Substitutions in a minibinder against a DDE-type integrase/transposase/recombinase

The target is a DDE-type integrase/transposase/recombinase from the Bacteroidota/Chlorobiota group.

Target sequence: MWATDITYIPMKNGFMYLMAIIDLYSRYVVHWSVSNSMEAEWCTKVFKEAVERQGAPKILNTDQGSQFTSEVFSKAVLAHSQLSMDGKGRATDNAFIERLWRTVKYEKVYLEPPTDGVHLYHILHSFFDEYNHKRRHNSIEDDRPKDRYFSCNPPRNNQVRAA

Starting binder sequence: NEEEAKKQIKMLKEFVKQAKKPRDLKDMLLFLLILYYRAKYEGASPEILERFLETAKIYIEKIEKLSQ

Computed backbone of the complex, before any changes:
């Protein structure tokens, strides 16, 4: 079961957007991307890339943001998966992504805002690699996200982890 | 420096106009307060500090409206 969300990243001069797709069971960040705009086509590309690399989830959970309610995004998701949208927010599902956003922002962004998109990408690449492969979480029995994710989703022969 | 602080205040004012979710406003308000205390520690002018606090008030008011 996957959840996805978009957050704002304050930069030294302006903003960028971060989209991530997380496996709710393992807390593994399946895929992520940064963009200067919050377009439905970008969100659709991110989902398609995640499915191409990892296979499709049974359910993708989102909020009711206009980028997620768009025809282009919803059709792409429904071709592979069930699409669930939170009306008032399912606090449990959103809580995991909200904690991820706070962790990214507090650890990597607020004290030294990124200078540009290339700088932000390198910060996030390092962060998500450490998050997925080294960081342990009490909510998953002190496992690392990779341990739980790949125990249930063995790597395919040509798979390269994006996060 | 004061030029960076002015740019940050401008960015914060643009964000509050377009933001629609209390979560996003609360997160950015925290960032605003971090910037405010950093500017205060570094000896920013009272005018700059007041502009940060005025902007924070706008955030708080909008969070309250959206939470009704």
């Amino acid at each position: 079961m996957w959840a996805t969300d978009i957050t704002y990243i304050p930069m030294k001069n302006g903003f960028m957007y971060l989209m991530a797709i997380i496996d709710l069971y393992s807390r593994y960040v399946v895929h992520w991307s940064v963009s200067n705009s919050m377009e439905a086509e970008w969100c659709t590309k991110v989902f398609k890339e995640a499915v191409e690399r990892q296979g499709a989830p049974k359910i993708l959970n989102t909020d009711q943001g206009s980028q997620f309610t768009s025809e282009v995004f919803s059709k792409a998701v429904l071709a592979h998966s069930q699409l669930s949208m939170d009306g008032k927010g399912r606090a449990t599902d959103n809580a995991f992504i909200e904690r991820l956003w706070r962790t990214v922002k507090y650890e990597k962004v607020y004290l030294e805002p990124p200078t540009d998109g290339v700088h932000l990408y390198h910060i996030l690449h390092s962060f998500f690699d450490e998050y997925n492969h080294k960081r342990r979480h009490n909510s998953i029995e002190d496992d690392r996200p990779k341990d739980r994710y790949f125990s249930c989703n063995p790597p395919r022969n040509n798979q390269v982890r994006a996060a | 420096n004061e030029e960076e602080a002015k740019k940050q205040i401008k960015m914060l004012k643009e964000f509050v106009k377009q933001a629609k979710k209390p979560r996003d406003l609360k997160d950015m308000l925290l960032f605003l307060l971090i910037l405010y205390y950093r500017a205060k520690y570094e000896g920013a002018s009272p005018e700059i500090l007041e502009r940060f606090l005025e902007t924070a008030k706008i955030y708080i008011e909008k969070i309250e409206k959206l939470s009704q």

Nothing here was measured at the bench: structures and outcomes alike are computational predictions.

1. The binder substitutions p.Arg23Met, p.Met28Gln and p.Phe31Met, all in helix 2, make predicted binding much weaker. Originally, binder Arg23 pairs with target Asp5 and hydrogen-bonds to the target's Ile6 backbone. Binder Met28 and Phe31 cover target Pro10, with the ring also reaching target Tyr110 and Pro113. The variant cannot be placed reliably. Losing a charge pair and making a nonpolar contact polar could both contribute, and the starting sequence remains the baseline.

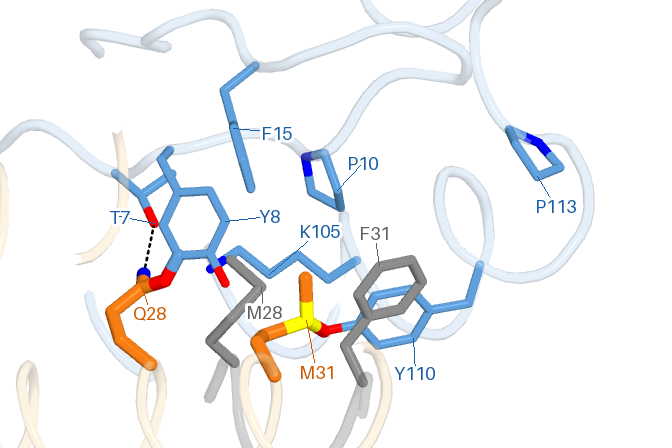
Binder p.Phe31Met and p.Met28Gln near target Tyr8, Pro10, Tyr110 and Pro113, with old side chains gray, new ones orange and target residues blue. These views use one predicted model apiece and draw its polar contacts as dashes; the description keeps to bonds found in a majority of the models.

2. In the binder loop before helix 2, p.Lys21Arg is predicted to be harmless but no improvement. Lysine pairs with target Asp63, while arginine also reaches target Asp5 and the Ile6 backbone. Binder Arg23 loses that backbone bond and gains a salt bridge to target Asp63, so the arginines may largely be redistributing partners. The baseline stays.

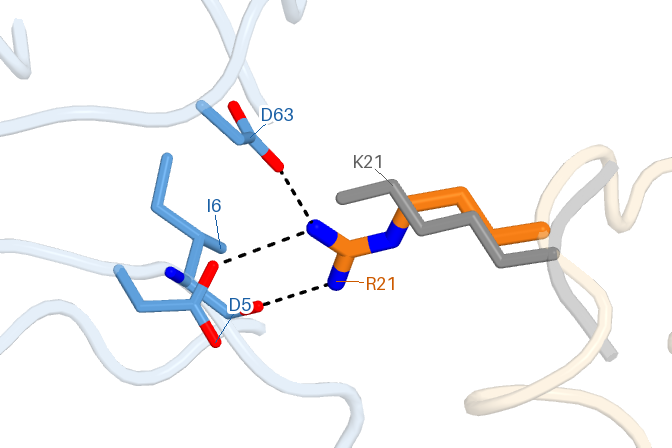
Binder p.Lys21Arg beside target Asp5, Ile6 and Asp63.

3. The design combining p.Met11Tyr, p.Lys21Arg and p.Asp27Phe outperforms the baseline in silico. In helix 1, binder Met11 rests on target Gly14 and Phe15, whereas tyrosine lies against target Asn13 and Gly14 and hydrogen-bonds to that loop's backbone. Binder Arg21 again reaches both target aspartates. Binder position 27 trades a salt bridge with target Lys105 for packing against target Glu98, Trp101, Arg102 and Lys105, whose ring and aliphatic stems plausibly suit phenylalanine. The credit cannot be divided, and all three enter the baseline.

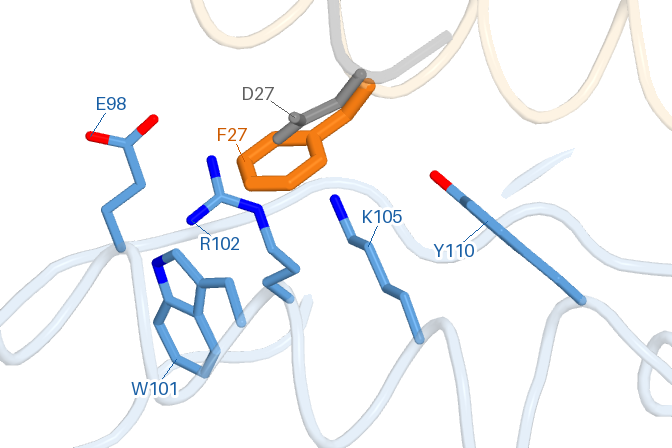
Binder p.Asp27Phe among target Glu98, Trp101, Arg102, Lys105 and Tyr110.

4. Along helix 2, p.Phe27Met, p.Ile34Tyr and p.Arg38Asn are together predicted to be very damaging. In the baseline, binder Phe27 lies against the target helix bearing Trp101, binder Ile34 touches target Tyr110, and binder Arg38 bonds to the backbone of target Tyr110 and Leu111. Asparagine may be too short for those bonds, but there is no dependable complex to inspect.

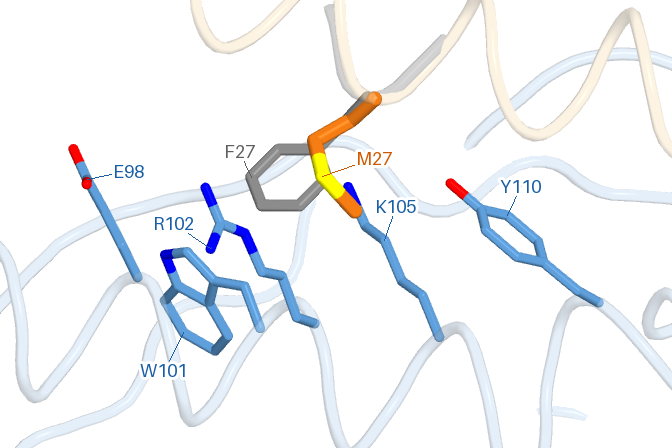
Binder p.Phe27Met with target Trp101, Lys105 and Tyr110.

5. With p.Gln8Glu in helix 1, predicted binding is essentially unchanged. Binder Gln8 only grazes target Lys12, and glutamate finds no lasting partner. A nearby opposite charge evidently does not guarantee a salt bridge, and the substitution is not kept.

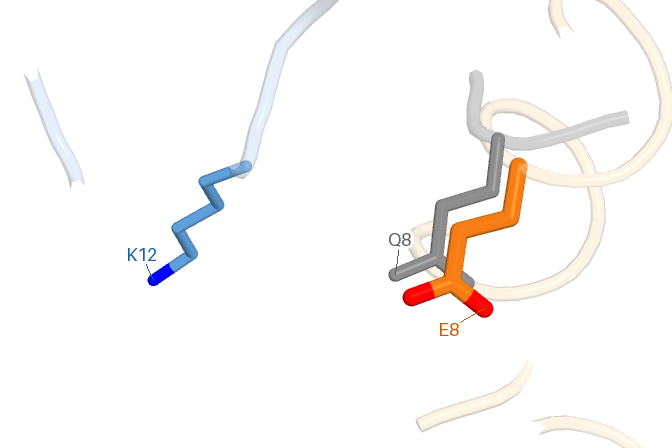
Binder p.Gln8Glu near target Lys12.

6. The helix 1 substitution p.Phe15Glu is predicted to be severely harmful. The binder's Phe15 sits against the target's Tyr8 and Phe15, and with glutamate no convincing binding mode emerges. The likely cost is replacing a nonpolar contact with a carboxylate that prefers water.

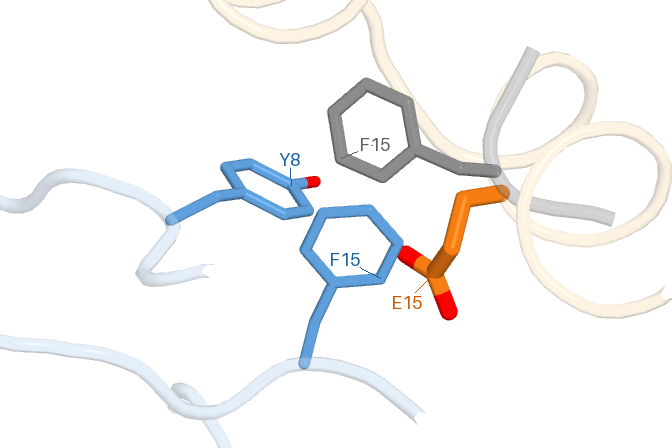
Binder p.Phe15Glu facing target Tyr8 and Phe15.

7. Carrying p.Phe15Met, p.Gln18Trp and p.Phe27Leu, this design underperforms badly in silico. Both binder phenylalanines pack against the target in the baseline, whereas binder Gln18 has no persistent contact at this stage. Removing two rings and adding a bulky one elsewhere may spoil the fit, though the uncertain placement identifies no culprit.

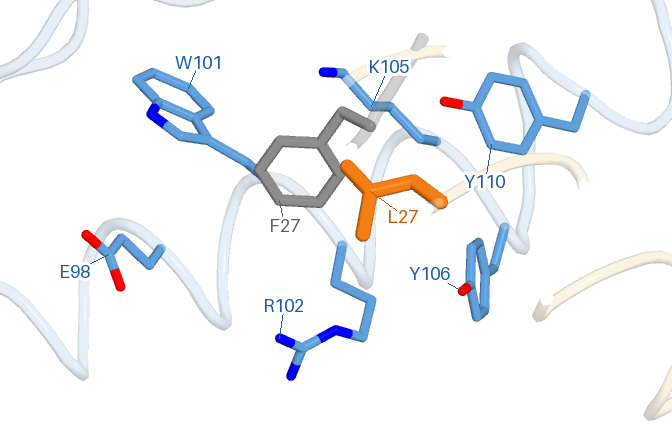
Binder p.Phe27Leu near target Trp101, Lys105, Tyr106 and Tyr110.

8. With p.Arg21Phe, p.Phe27Met and p.Ile34Val, predicted binding is far weaker. Phenylalanine cannot replace binder Arg21's salt bridges to target Asp5 and Asp63, and the other changes may thin the packing around target Trp101 and Tyr110. This is inferred from the baseline, since the variant does not dock convincingly.

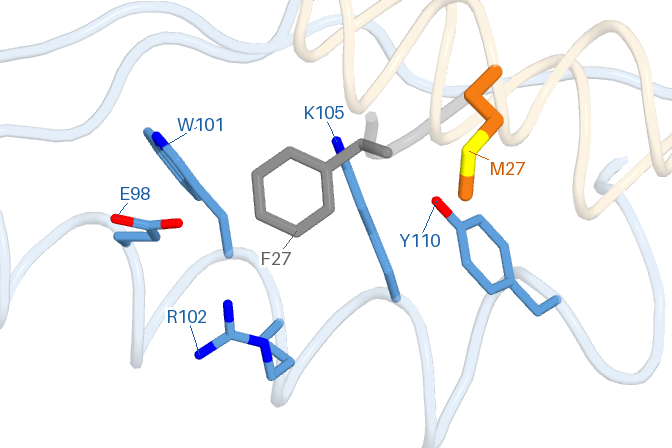
Binder p.Phe27Met, overlaid on the baseline pose, near target Trp101, Lys105 and Tyr110.

9. On its own, p.Phe27Gly is predicted to be harmful. Glycine keeps the binder's backbone hydrogen bond to target Tyr110 but loses the packing against target Glu98, Trp101, Arg102 and Lys105. A new salt bridge from binder Arg23 to target Glu98 does not compensate. This isolated change suggests that the phenylalanine side chain itself contributes, and it stays.

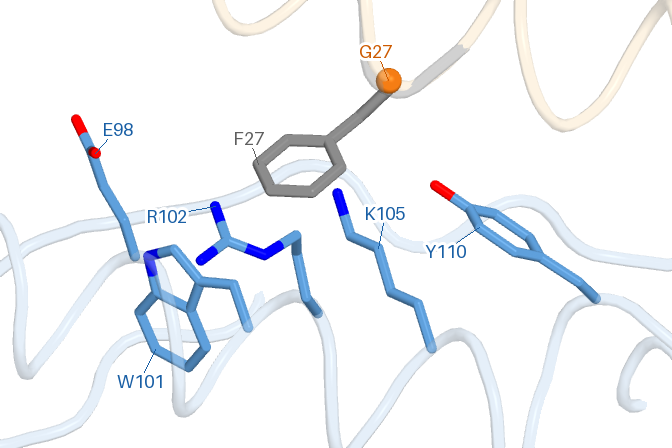
Binder p.Phe27Gly among target Glu98, Trp101, Arg102, Lys105 and Tyr110.

10. Together, p.Arg21Tyr, p.Phe27Tyr and p.Leu30Asn are predicted to be highly damaging. The binder loses a cation facing the target aspartates, gains a hydroxyl on a well-packed ring, and puts an amide where its Leu30 meets target Tyr106 and Tyr110. Any of these might explain why no reliable complex is found.

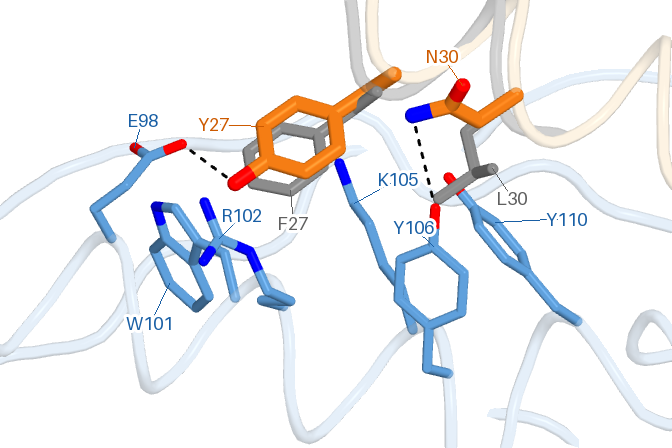
Binder p.Phe27Tyr and p.Leu30Asn beside target Trp101, Tyr106 and Tyr110.

11. The combination of p.Asp24Arg, p.Phe27Val and p.Met28Trp greatly underperforms in silico. Binder Asp24 and Met28 lie on target Tyr8 and Pro10, respectively. Larger residues could crowd that strand, while valine offers less surface than binder Phe27, but the variant's placement is too uncertain to confirm either idea.

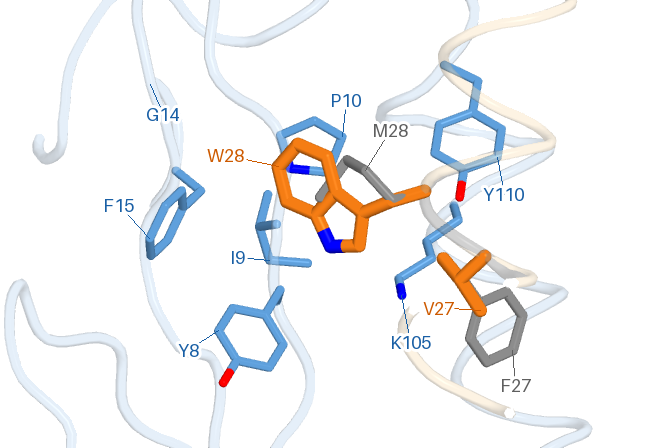
Binder p.Phe27Val and p.Met28Trp, overlaid on the baseline pose, near target Tyr8, Pro10 and Tyr110.

12. Pairing p.Ile9Leu in helix 1 with p.Tyr59Phe in helix 3 is predicted to be advantageous. Neither binder position holds a contact with the target before or after, so the interface does not explain the gain. An effect on the binder's own fold is possible, as leucine favors helices more than isoleucine does. Both join the baseline.

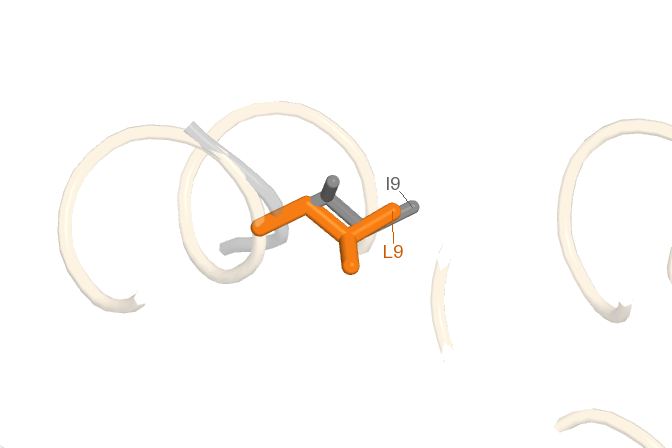
Binder p.Ile9Leu, with no target residue close enough to draw.

13. After p.Glu4Asp, p.Phe27Lys and p.Met28Ile, predicted binding is much weaker. Shortening binder Glu4 could strain its salt bridge to target Lys12, the new lysine would face positively charged target Arg102 and Lys105, and branched isoleucine may fit target Pro10 less well than methionine. Without a trustworthy complex, these remain possibilities.

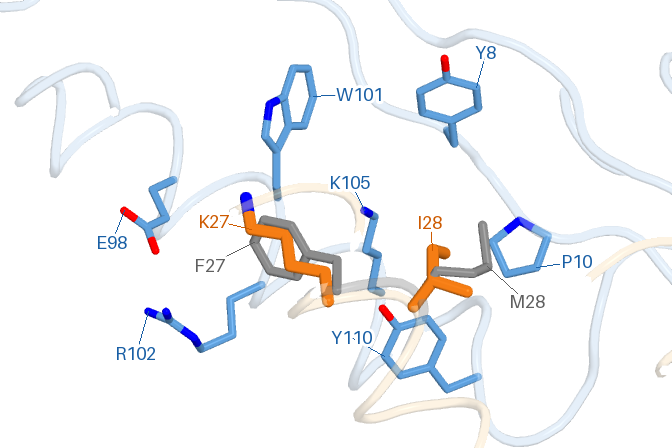
Binder p.Phe27Lys and p.Met28Ile, overlaid on the baseline pose, near target Pro10, Arg102 and Lys105.

14. In helix 1, p.Phe15Ile is predicted to be helpful. Isoleucine retains the contacts with target Tyr8 and Phe15. Around it, binder Tyr11 now touches target Phe15, and binder Gln18 packs against and hydrogen-bonds to target Tyr8. A smaller hydrophobic residue may let its neighbors settle closer, and this design becomes the baseline.

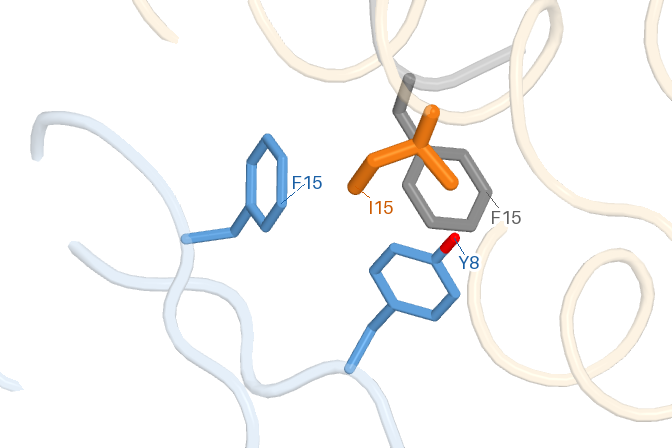
Binder p.Phe15Ile facing target Tyr8 and Phe15.

15. The p.Gln18Tyr design underperforms in silico. At the end of helix 1, binder Gln18 hydrogen-bonds to target Tyr8 and Tyr17, whereas tyrosine only brushes the former. Binder Tyr11 also loses its hold on target Pro10 and Met11, and new hydrogen bonds from binder Lys7 and Gln8 do not make up the difference. The slimmer amide seems the better fit and is retained.

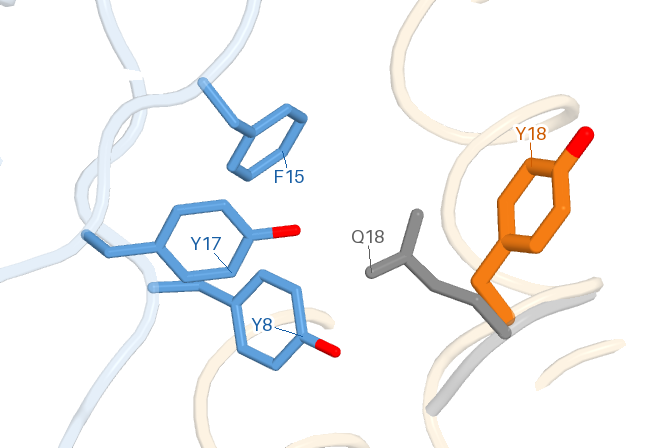
Binder p.Gln18Tyr near target Tyr8, Phe15 and Tyr17.

16. With p.Ile15Glu, predicted binding is far weaker. Glutamate still lies against target Tyr8 and Phe15, but binder Tyr11 loses its contacts with target Pro10 and Met11, while binder Gln8 gains bonds to the nearby target backbone. As in design 6, a charge appears poorly suited to this aromatic patch, even when contact persists.

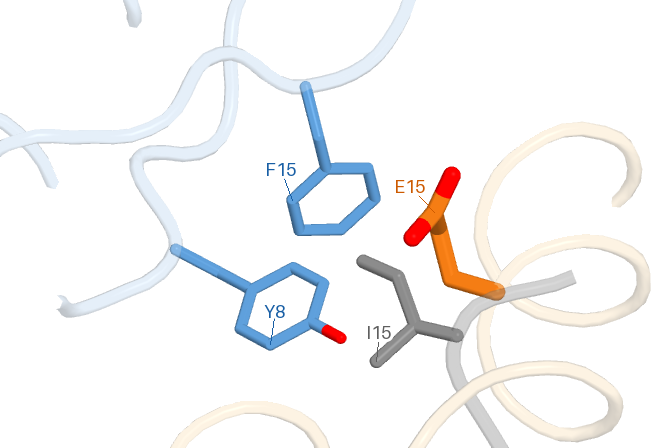
Binder p.Ile15Glu facing target Tyr8 and Phe15.

17. Combining p.Gln18Arg with p.Phe27Leu is predicted to be very harmful. The binder gives up both the amide that bonds to target Tyr8 and Tyr17 and the ring beside target Trp101. No well-defined complex results, and the two effects cannot be separated.

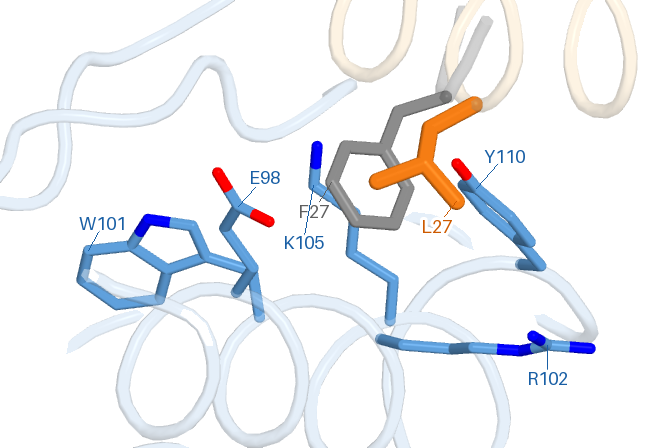
Binder p.Phe27Leu among target Glu98, Trp101, Arg102, Lys105 and Tyr110.

18. In helix 2, p.Leu30Val makes predicted binding stronger. Like leucine, valine rests on target Tyr106 and Tyr110. Elsewhere, binder Gln8 and Arg38 gain hydrogen bonds to the backbones of target Lys12 and Tyr110, respectively. The shorter side chain may allow closer seating, and it is carried forward.

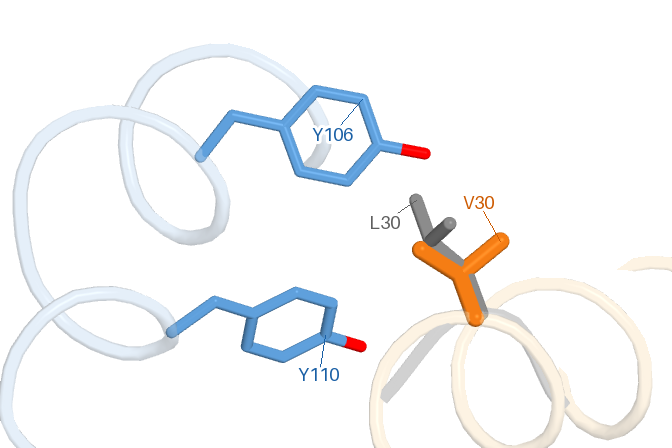
Binder p.Leu30Val against target Tyr106 and Tyr110.

Design 18 is the best overall, with far stronger predicted binding than the start and a confidently modelled interface. It carries p.Ile9Leu, p.Met11Tyr, p.Phe15Ile, p.Lys21Arg, p.Asp27Phe, p.Leu30Val and p.Tyr59Phe.

Final binder sequence: NEEEAKKQLKYLKEIVKQAKRPRDLKFMLVFLLILYYRAKYEGASPEILERFLETAKIFIEKIEKLSQ

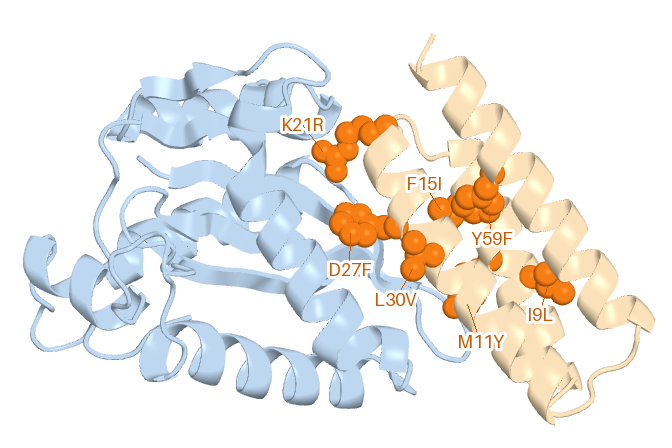
The whole final complex, with the target pale blue, the binder pale orange and side chains that differ from the start as orange spheres.

Against this target, the predictions favor hydrophobic packing supported by specific polar contacts. They favor phenylalanine at binder position 27, against the target helix around Trp101, and compact, branched hydrophobic residues at two other binder sites: isoleucine at 15, on target Tyr8 and Phe15, and valine at 30, on target Tyr106 and Tyr110. Binder Met28, Phe31 and Ile34 complete the packing around target Pro10 and Tyr110, although none is varied alone.

Among the polar contacts, glutamine is preferred to tyrosine at binder position 18. The best model also sets binder Tyr11 along the target loop from Met11 to Gly14, binder Arg21 and Arg23 at the acidic patch of target Asp5 and Asp63, and binder Arg38 against the backbone of target Tyr110 and Leu111. Their individual contributions are less certain.

The predictions most clearly argue against glutamate at binder position 15, and also against removing the side chain at 27. Every design that replaces binder Phe27 or Arg21 fares worse, but apart from p.Phe27Gly those changes come with others, so they warrant caution without ruling out each replacement.